Remodelling a helical minibinder against an actinomycete glutaredoxin

A loop tyrosine, flanked by a valine and a histidine, is the most distinctive residue of this site on the target, a glutaredoxin family protein from Actinomycetes.

The target sequence was: MRALGGRGGREETPTGPAAPGPGDERVVLYGRAGCHLCADARAVVTAVAGRVGAGVREVDVDAPDPADEPGGRPGALAERYGELVPVVVVDGVQHAVYHVDPGRLEAALRRPPA

The 82-residue starting binder was: SRRALERAIEEARADLENNREIQEINIDYLRHVRARRRRLGPGSPEYERLSAIIRELERFHERMNRYIERLERRLERLEAQL

The predicted pose of the binder on its target:
Amino acid sequence: MRALGGRGGREETPTGPAAPGPGDERVVLYGRAGCHLCADARAVVTAVAGRVGAGVREVDVDAPDPADEPGGRPGALAERYGELVPVVVVDGVQHAVYHVDPGRLEAALRRPPA
Amino acid sequence: SRRALERAIEEARADLENNREIQEINIDYLRHVRARRRRLGPGSPEYERLSAIIRELERFHERMNRYIERLERRLERLEAQL
């Protein structure tokens, strides 16, 4: 049980492991605010990834962290995926759009990452 | 350069093939949902829920068709530069 207080300041160490970053999750779910279909995809993705122990990152295509933009180019995700959300990417490869088949996703995640 | 162009063409072909496969998966899902609805009486809550899903899948299919057409045109433009 931690006695907690807030963390003391930020970590200043120049190397060593940082908090998990975008590259640690095998599954990325691209969505948009107010997208009902994105909630359905999230439910399937979360359930399947949890069964196999895979991490999931959710990215809003209209407000991504810069690390999530291809080549660091602002707007690239909205341009690429905006009409298609929800989009599921597994190990950097587009896996599904709209309907996520649980068995197909599980099979993809049971293969080792490339 | 020509090598970079050839890589871009390979990537565009792979992207197009992958998206066509994803489209077929959604078409198969639409067929599945339609078959389930057919077994129900109109007006039941489940019938109405499946009807909403079908309308969403049909609208999505239209968007996916337009997206695939864009990928096809991109591949054609790249191939024309060869």
């Amino acid at each position: 049980m931690r006695a907690l207080g807030g963390r003391g300041g930020r970590e200043e160490t120049p190397t060593g492991p940082a908090a998990p970053g975008p590259g640690d999750e095998r599954v990325v779910l691209y969505g948009r605010a107010g997208c009902h279909l994105c909630a359905d995809a999230r439910a399937v993705v979360t359930a399947v990834a949890g069964r196999v122990g895979a991490g999931v990152r959710e990215v809003d295509v209209d407000a991504p962290d810069p690390a999530d933009e291809p080549g660091g180019r602002p707007g690239a995700l909205a341009e690429r995926y905006g009409e298609l959300v929800p989009v599921v990417v597994v190990d950097g490869v587009q896996h599904a759009v709209y309907h996520v088949d649980p068995g197909r996703l599980e099979a993809a995640l049971r293969r080792p990452p490339a | 350069s020509r090598r970079a162009l050839e890589r871009a063409i390979e990537e565009a072909r792979a992207d197009l093939e992958n998206n066509r496969e994803i489209q077929e998966i959604n078409i198969d899902y639409l067929r599945h949902v339609r078959a389930r609805r057919r077994r129900l009486g109109p007006g039941s809550p489940e019938y109405e829920r499946l009807s909403a899903i079908i309308r969403e899948l049909e609208r999505f299919h239209e968007r996916m068709n337009r997206y695939i057409e864009r990928l096809e045109r991109r591949l054609e433009r790249l191939e024309a530069q060869l």

Every structure and every effect on binding described here came from computation, and none was measured in an experiment.

That tyrosine, target Tyr98, followed a strand containing Gln94 to Val97. The binder's first helix lay along the strand and reached target His99 and Arg104. Its second helix covered Tyr98 and met target Leu37, Glu83 and Leu84. Each mutant was made from, and compared with, the best design so far, which I call the reference.

The first mutant changed phenylalanine 60 to alanine in the binder's second helix, where the ring had rested on target Val97 and Tyr98. This left the predicted hold on the target tighter, and the mutant became the reference. Binder Ala60 still touched Tyr98, and binder Met64 now reached both Val97 and Tyr98, although binder Asn26 lost its hydrogen bond to the target's His99 backbone. Removing the ring probably let the helix settle against the hydrophobic patch.

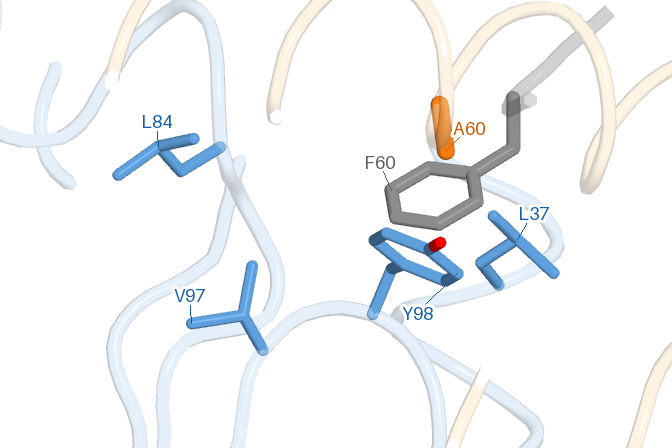
Phenylalanine 60 to alanine, with the old side chain gray, the new one orange, and target Leu37, Leu84, Val97 and Tyr98 blue. Throughout, dashed lines are the polar contacts of just the one model drawn; some don't hold up in repeat predictions, and the text doesn't count them.

The second mutant combined glutamate 10 to arginine, glutamine 23 to asparagine, isoleucine 25 to aspartate and alanine 60 to aspartate. The first two had no steady partner, while binder Ile25 touched target Arg104 and binder Ala60 touched target Tyr98. Compared with the reference, the set produced far looser predicted binding. Asp25 formed a salt bridge with Arg104 and Asp60 lay against Tyr98, but binder Arg63 let go of target Glu83. I suspect the cost of partly burying a carboxylate beside the ring, though that replacement was not isolated.

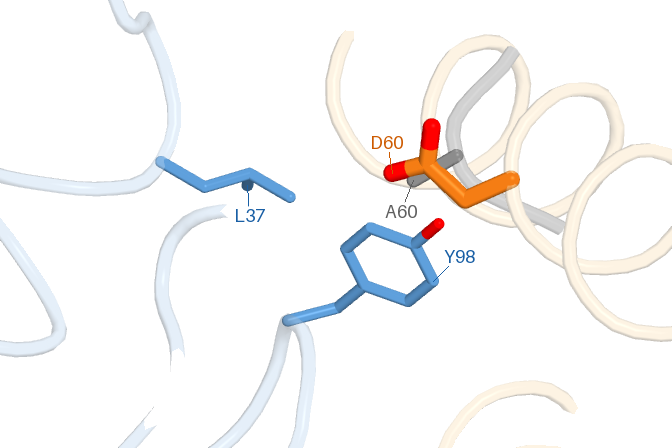
Alanine 60 to aspartate, with target Leu37 and Tyr98.

Next I looked at aspartate 15 to tryptophan, asparagine 19 to aspartate, isoleucine 22 to methionine and asparagine 26 to alanine, all in the first helix. Binder Asp15 had been free, while Asn19 hydrogen bonded to target Gln94, Ile22 covered the strand, and Asn26 bonded to the target's Val97 backbone. Modelled binding was greatly diminished. The binder shifted, and its Trp15, Asp19 and Tyr67 engaged target Arg80, but its Asn18 and position 26 lost their bonds to the strand backbone. The new contacts apparently could not repay a poorer fit along the strand.

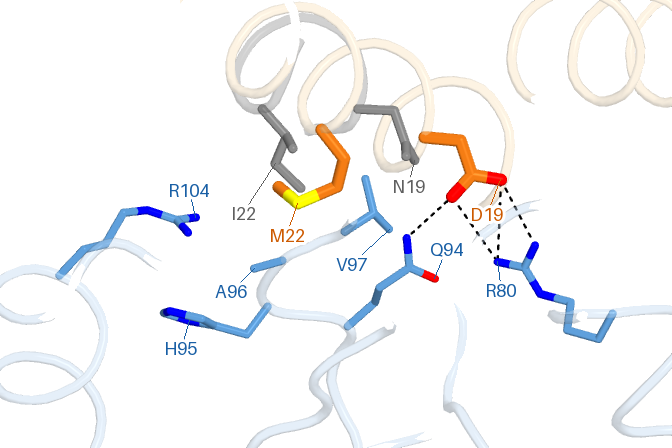
Isoleucine 22 to methionine and asparagine 19 to aspartate, with target Arg80 and Gln94 to Val97.

The fourth mutant changed only isoleucine 25 to histidine, where the binder leaned on target Arg104. The computed interaction was essentially undisturbed, and the reference stayed. His25 kept that contact and added a hydrogen bond to the arginine, perhaps worth little because water competes for such bonds.

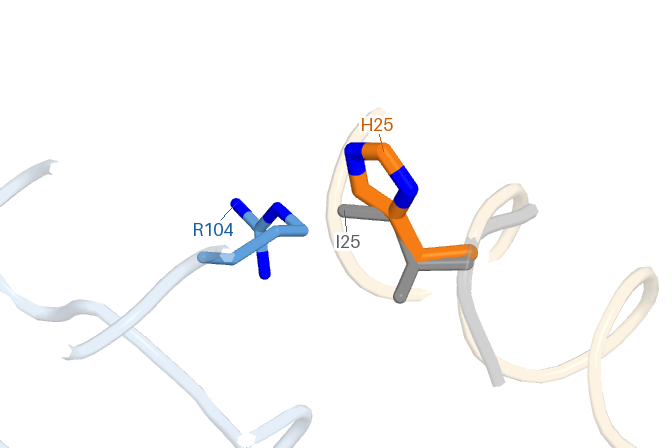
Isoleucine 25 to histidine, beside target Arg104.

The fifth carried asparagine 26 to leucine, tyrosine 29 to phenylalanine, glutamate 56 to arginine and arginine 63 to lysine. On the target, the old residues had met, in order, the Val97 backbone, His99, the His36 and Leu37 pair, and Glu83. Under these replacements, predicted binding was far worse. The binder could not be placed reliably, so there were no contacts to explain the loss.

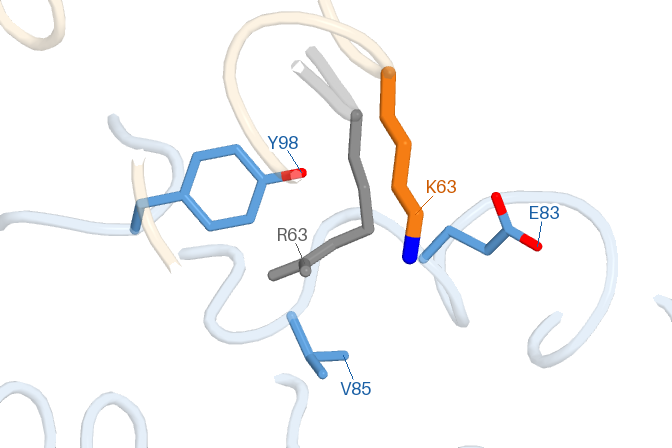
Arginine 63 to lysine, with target Glu83, Val85 and Tyr98.

Glutamate 56 to arginine then came alone. The glutamate had touched target His36 and Leu37 and hydrogen bonded to the histidine. The replacement left the predicted hold about as it was, and was not kept. Binder Arg56 made the same contacts, suggesting that charge mattered little here and that this change alone did not account for the previous loss.

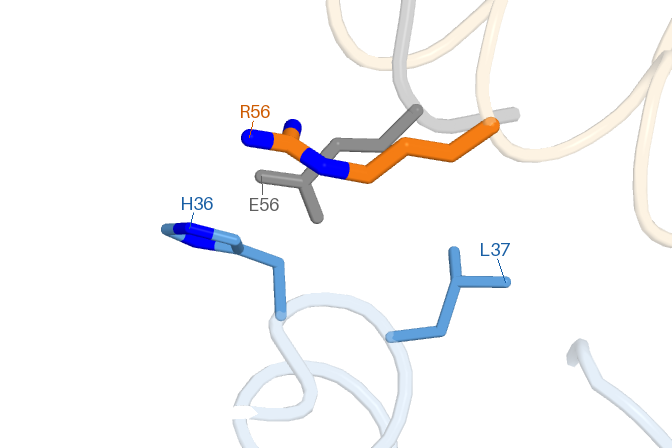
Glutamate 56 to arginine, beside target His36 and Leu37.

The seventh mutant joined isoleucine 22 to leucine, isoleucine 25 to glutamate, asparagine 26 to histidine and arginine 63 to lysine. Their target partners had been the strand, Arg104, the Val97 backbone and Glu83, respectively. Against the reference, they produced much looser modelled binding. In a shifted pose, binder Glu25 paired with Arg104, but Leu22 no longer reached target His95, and neither His26 nor Lys63 bonded to the target backbone. Those losses may have added up, and again a salt bridge to Arg104 did not rescue the design.

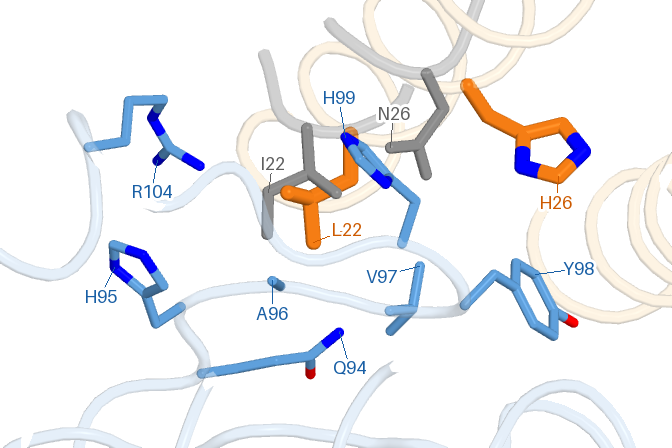
Isoleucine 22 to leucine and asparagine 26 to histidine, with target Gln94 to His99 and Arg104.

The eighth brought isoleucine 25 to histidine, asparagine 26 to aspartate, methionine 64 to phenylalanine and glutamine 81 to arginine. Binder Ile25 had touched target Arg104, Asn26 the target's Val97 backbone, and Met64 target Val97 and Tyr98, while Gln81 had no steady partner. Predicted binding was enhanced, and all four passed into the new reference. The pose shifted, with binder Phe64 spanning target Leu84, Val97 and Tyr98. Of the binder's other new residues, His25 hydrogen bonded to Arg104, Asp26 only grazed the target, and Arg81 stayed free. The broader hydrophobic cover from Phe64 seemed the likeliest cause, since His25 alone had been neutral, but the credit could not be assigned firmly. The backbone bond from position 26 was evidently dispensable in this setting.

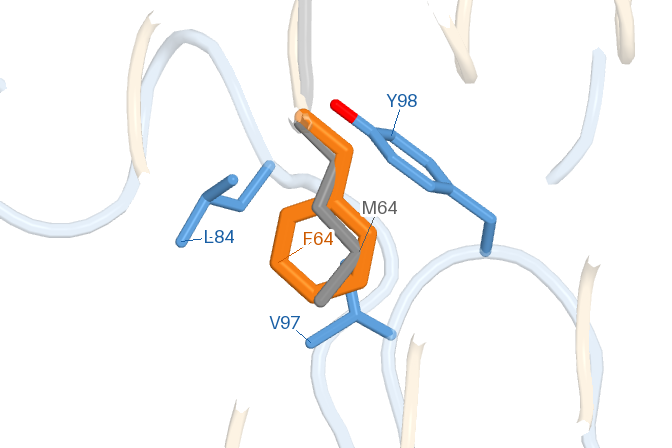
Methionine 64 to phenylalanine, with the old binder laid onto the new pose beside target Leu84, Val97 and Tyr98.

The ninth altered the second helix with leucine 57 to methionine, arginine 63 to leucine, arginine 73 to aspartate and arginine 74 to glutamine. Binder Leu57 had touched target Leu37 and Arg63 had bonded to the target's Glu83 backbone, while the other two made no lasting contact. The modelled interaction was largely undisturbed, so the reference stood. Met57 reached target Tyr98 as well as Leu37, whereas Leu63 lost the bond and made only glancing contact. A gain may have offset a loss, or neither mattered much.

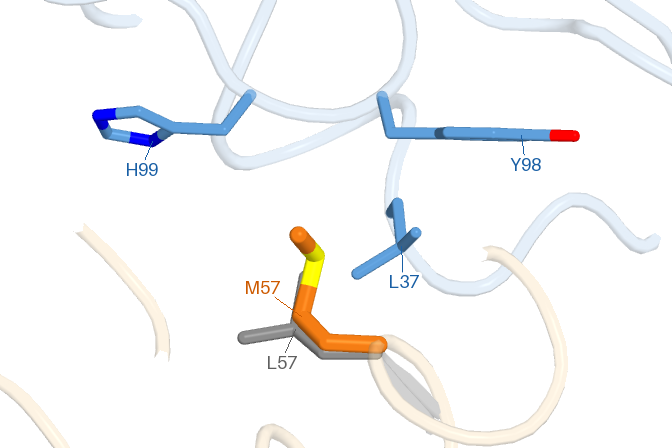
Leucine 57 to methionine, with target Leu37, Tyr98 and His99.

The tenth changed just phenylalanine 64 to aspartate, where the ring had lain across target Leu84, Val97 and Tyr98. Under this replacement, computed binding was far worse. Binder Asp64 retained only Tyr98. A short, charged side chain presumably left the leucine and valine uncovered while paying to shed its own water.

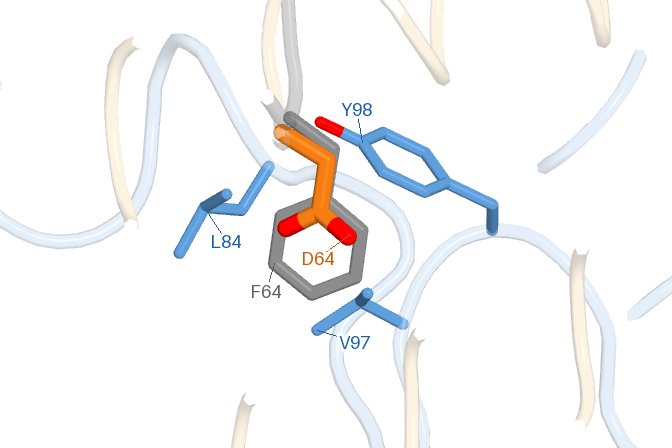
Phenylalanine 64 to aspartate, with target Leu84, Val97 and Tyr98.

The eleventh had histidine 25 to glutamate, leucine 57 to phenylalanine, tyrosine 67 to aspartate and glutamate 69 to aspartate. The first three had contacted target Arg104, Leu37 and Leu84, respectively, and the fourth nothing steadily. Together they left the expected hold far looser than that of the reference. The binder moved, so that its Asp67 met target Tyr98 and His99, its Phe57 brushed Arg104, and its Glu25 had no partner. Losing the contacts with both target leucines may have unseated the second helix.

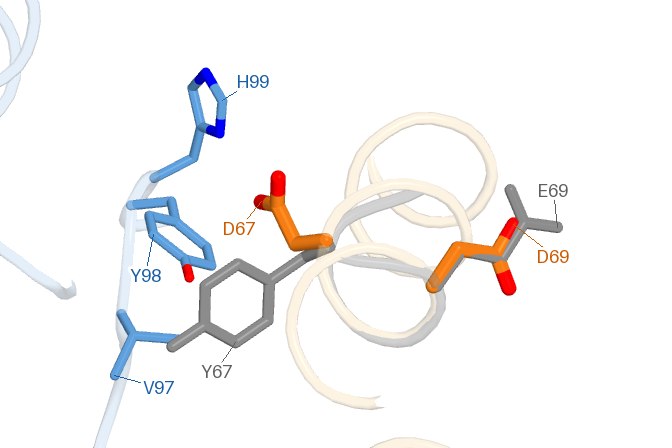
Tyrosine 67 to aspartate and glutamate 69 to aspartate, with the old binder laid onto the new pose near target Val97, Tyr98 and His99.

The twelfth combined tyrosine 29 to arginine, glutamate 69 to glutamine, leucine 71 to tyrosine and arginine 73 to tryptophan. Only binder Tyr29 had a steady contact, with target His99. The set produced far looser predicted binding than the reference, and no trustworthy arrangement of the complex emerged. Loss of the ring against His99 was one plausible cause, but the bulky additions to the second helix could also have interfered.

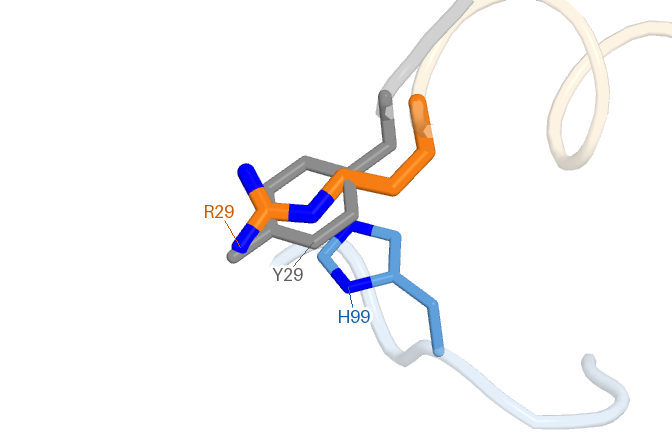
Tyrosine 29 to arginine, beside target His99.

Then came aspartate 15 to threonine, glutamate 56 to methionine, phenylalanine 64 to histidine and arginine 73 to lysine. Binder Glu56 had rested on target His36 and Leu37, and Phe64 on the hydrophobic patch, with the other two free. Modelled binding was diminished. Met56 preserved its contacts and the free positions stayed free, but His64 touched only target Tyr98. This echoed the aspartate at that position and suggested that a smaller, polar ring could not stand in for phenylalanine.

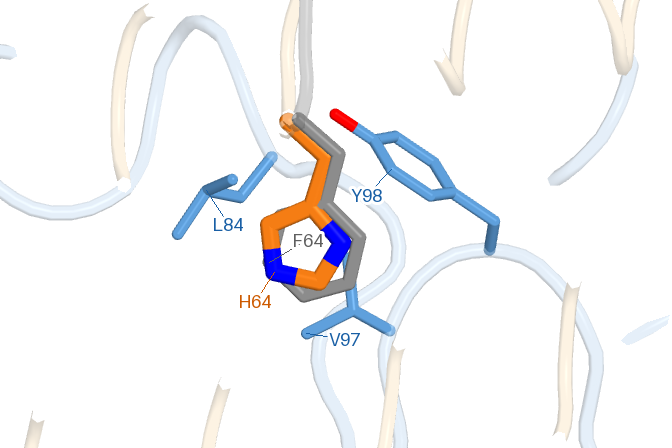
Phenylalanine 64 to histidine, with target Leu84, Val97 and Tyr98.

The fourteenth carried aspartate 15 to glutamine, aspartate 26 to serine, leucine 57 to alanine and alanine 60 to glutamate. The binder's two aspartates had made little or no contact, while its Leu57 touched target Leu37 and its Ala60 target Tyr98. Owing to these replacements, the predicted interaction was severely undermined. Binder Glu60 made a backbone hydrogen bond with Tyr98, but the pose shifted, Ala57 fell short of Leu37, and Arg63 lost its bond to target Glu83. A larger, charged residue at 60 and lost packing at 57 were both reasonable suspects.

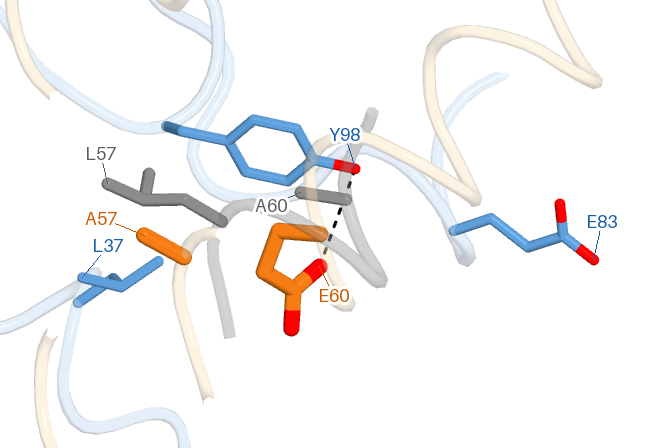
Alanine 60 to glutamate and leucine 57 to alanine, with target Leu37, Glu83 and Tyr98.

The fifteenth changed only alanine 60 to isoleucine, where the methyl group had sat against target Tyr98. Under this replacement, binding was predicted to be far worse. Binder Ile60 touched both Tyr98 and target Leu37, but binder Leu57 lost its own contact with that leucine. Since no charge was involved, I inferred that bulk at this position was enough to spoil the seating of the helix.

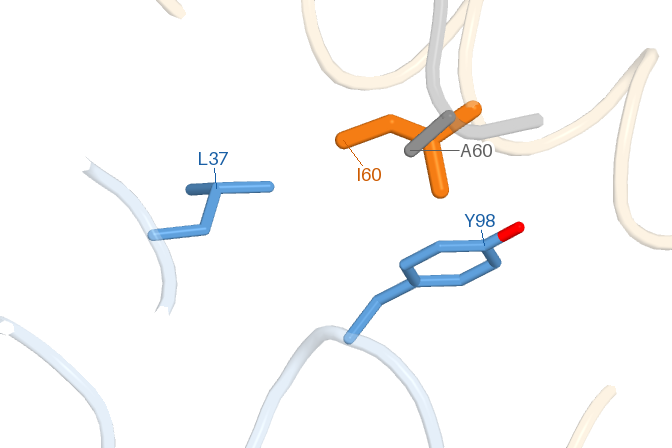
Alanine 60 to isoleucine, with target Leu37 and Tyr98.

The sixteenth had asparagine 19 to histidine, histidine 25 to tyrosine, tyrosine 29 to serine and tyrosine 67 to tryptophan. These positions had met target Gln94, Arg104, His99 and Leu84, respectively. The replacements left the computed hold much looser. No dependable pose was found, so the loss could not be traced to any one contact.

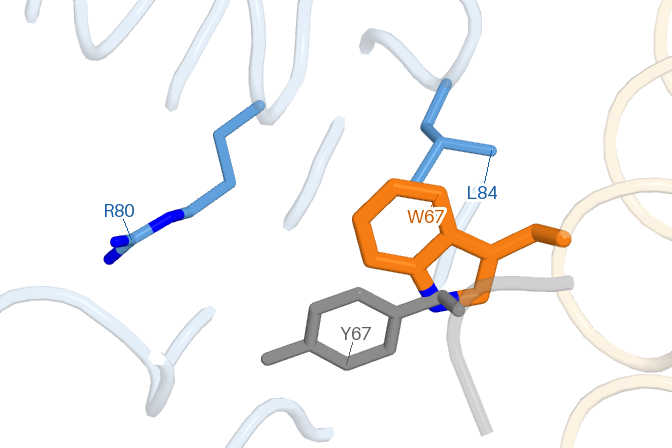
Tyrosine 67 to tryptophan, with target Arg80 and Leu84.

The best design overall was the eighth mutant, which had a confidently modelled interface and was predicted to bind far better than the start. It carried Ala60 from the first mutant together with His25, Asp26, Phe64 and Arg81.

Its sequence was: SRRALERAIEEARADLENNREIQEHDIDYLRHVRARRRRLGPGSPEYERLSAIIRELERAHERFNRYIERLERRLERLEARL

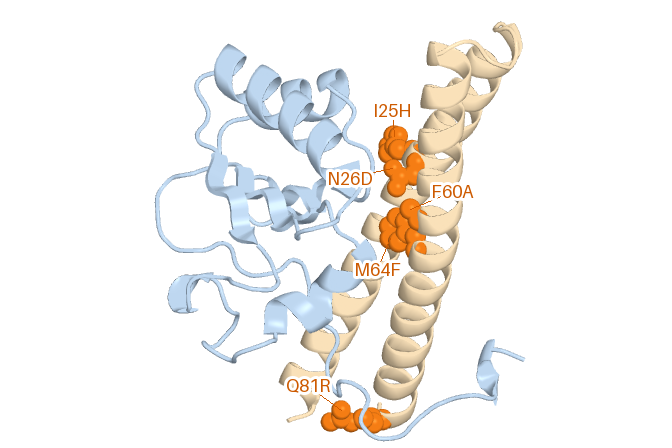
The whole final complex, with the target pale blue, the binder pale orange, and the side chains that differ from the start as orange spheres.

What the predictions favored most clearly was a small residue and a large one, a turn apart on the binder's second helix: alanine at 60 against target Tyr98, and phenylalanine at 64 across target Leu84, Val97 and Tyr98. Around them, the favored designs had leucine or methionine at 57 on target Leu37 and tyrosine at 67 on target Leu84. On the first helix they kept binder Asn18 and Asn19 hydrogen bonded to target Gln94, Ile22 along the strand and Tyr29 on target His99, although none of these was tested alone. Binder position 25 accepted isoleucine or histidine, position 56 accepted either charge, and the bonds from 26 and 63 to the target backbone could each be spared in some combination. The predictions argued against bulk or charge at 60, polar side chains at 64, and giving up a close fit along the strand and hydrophobic patch for extra salt bridges.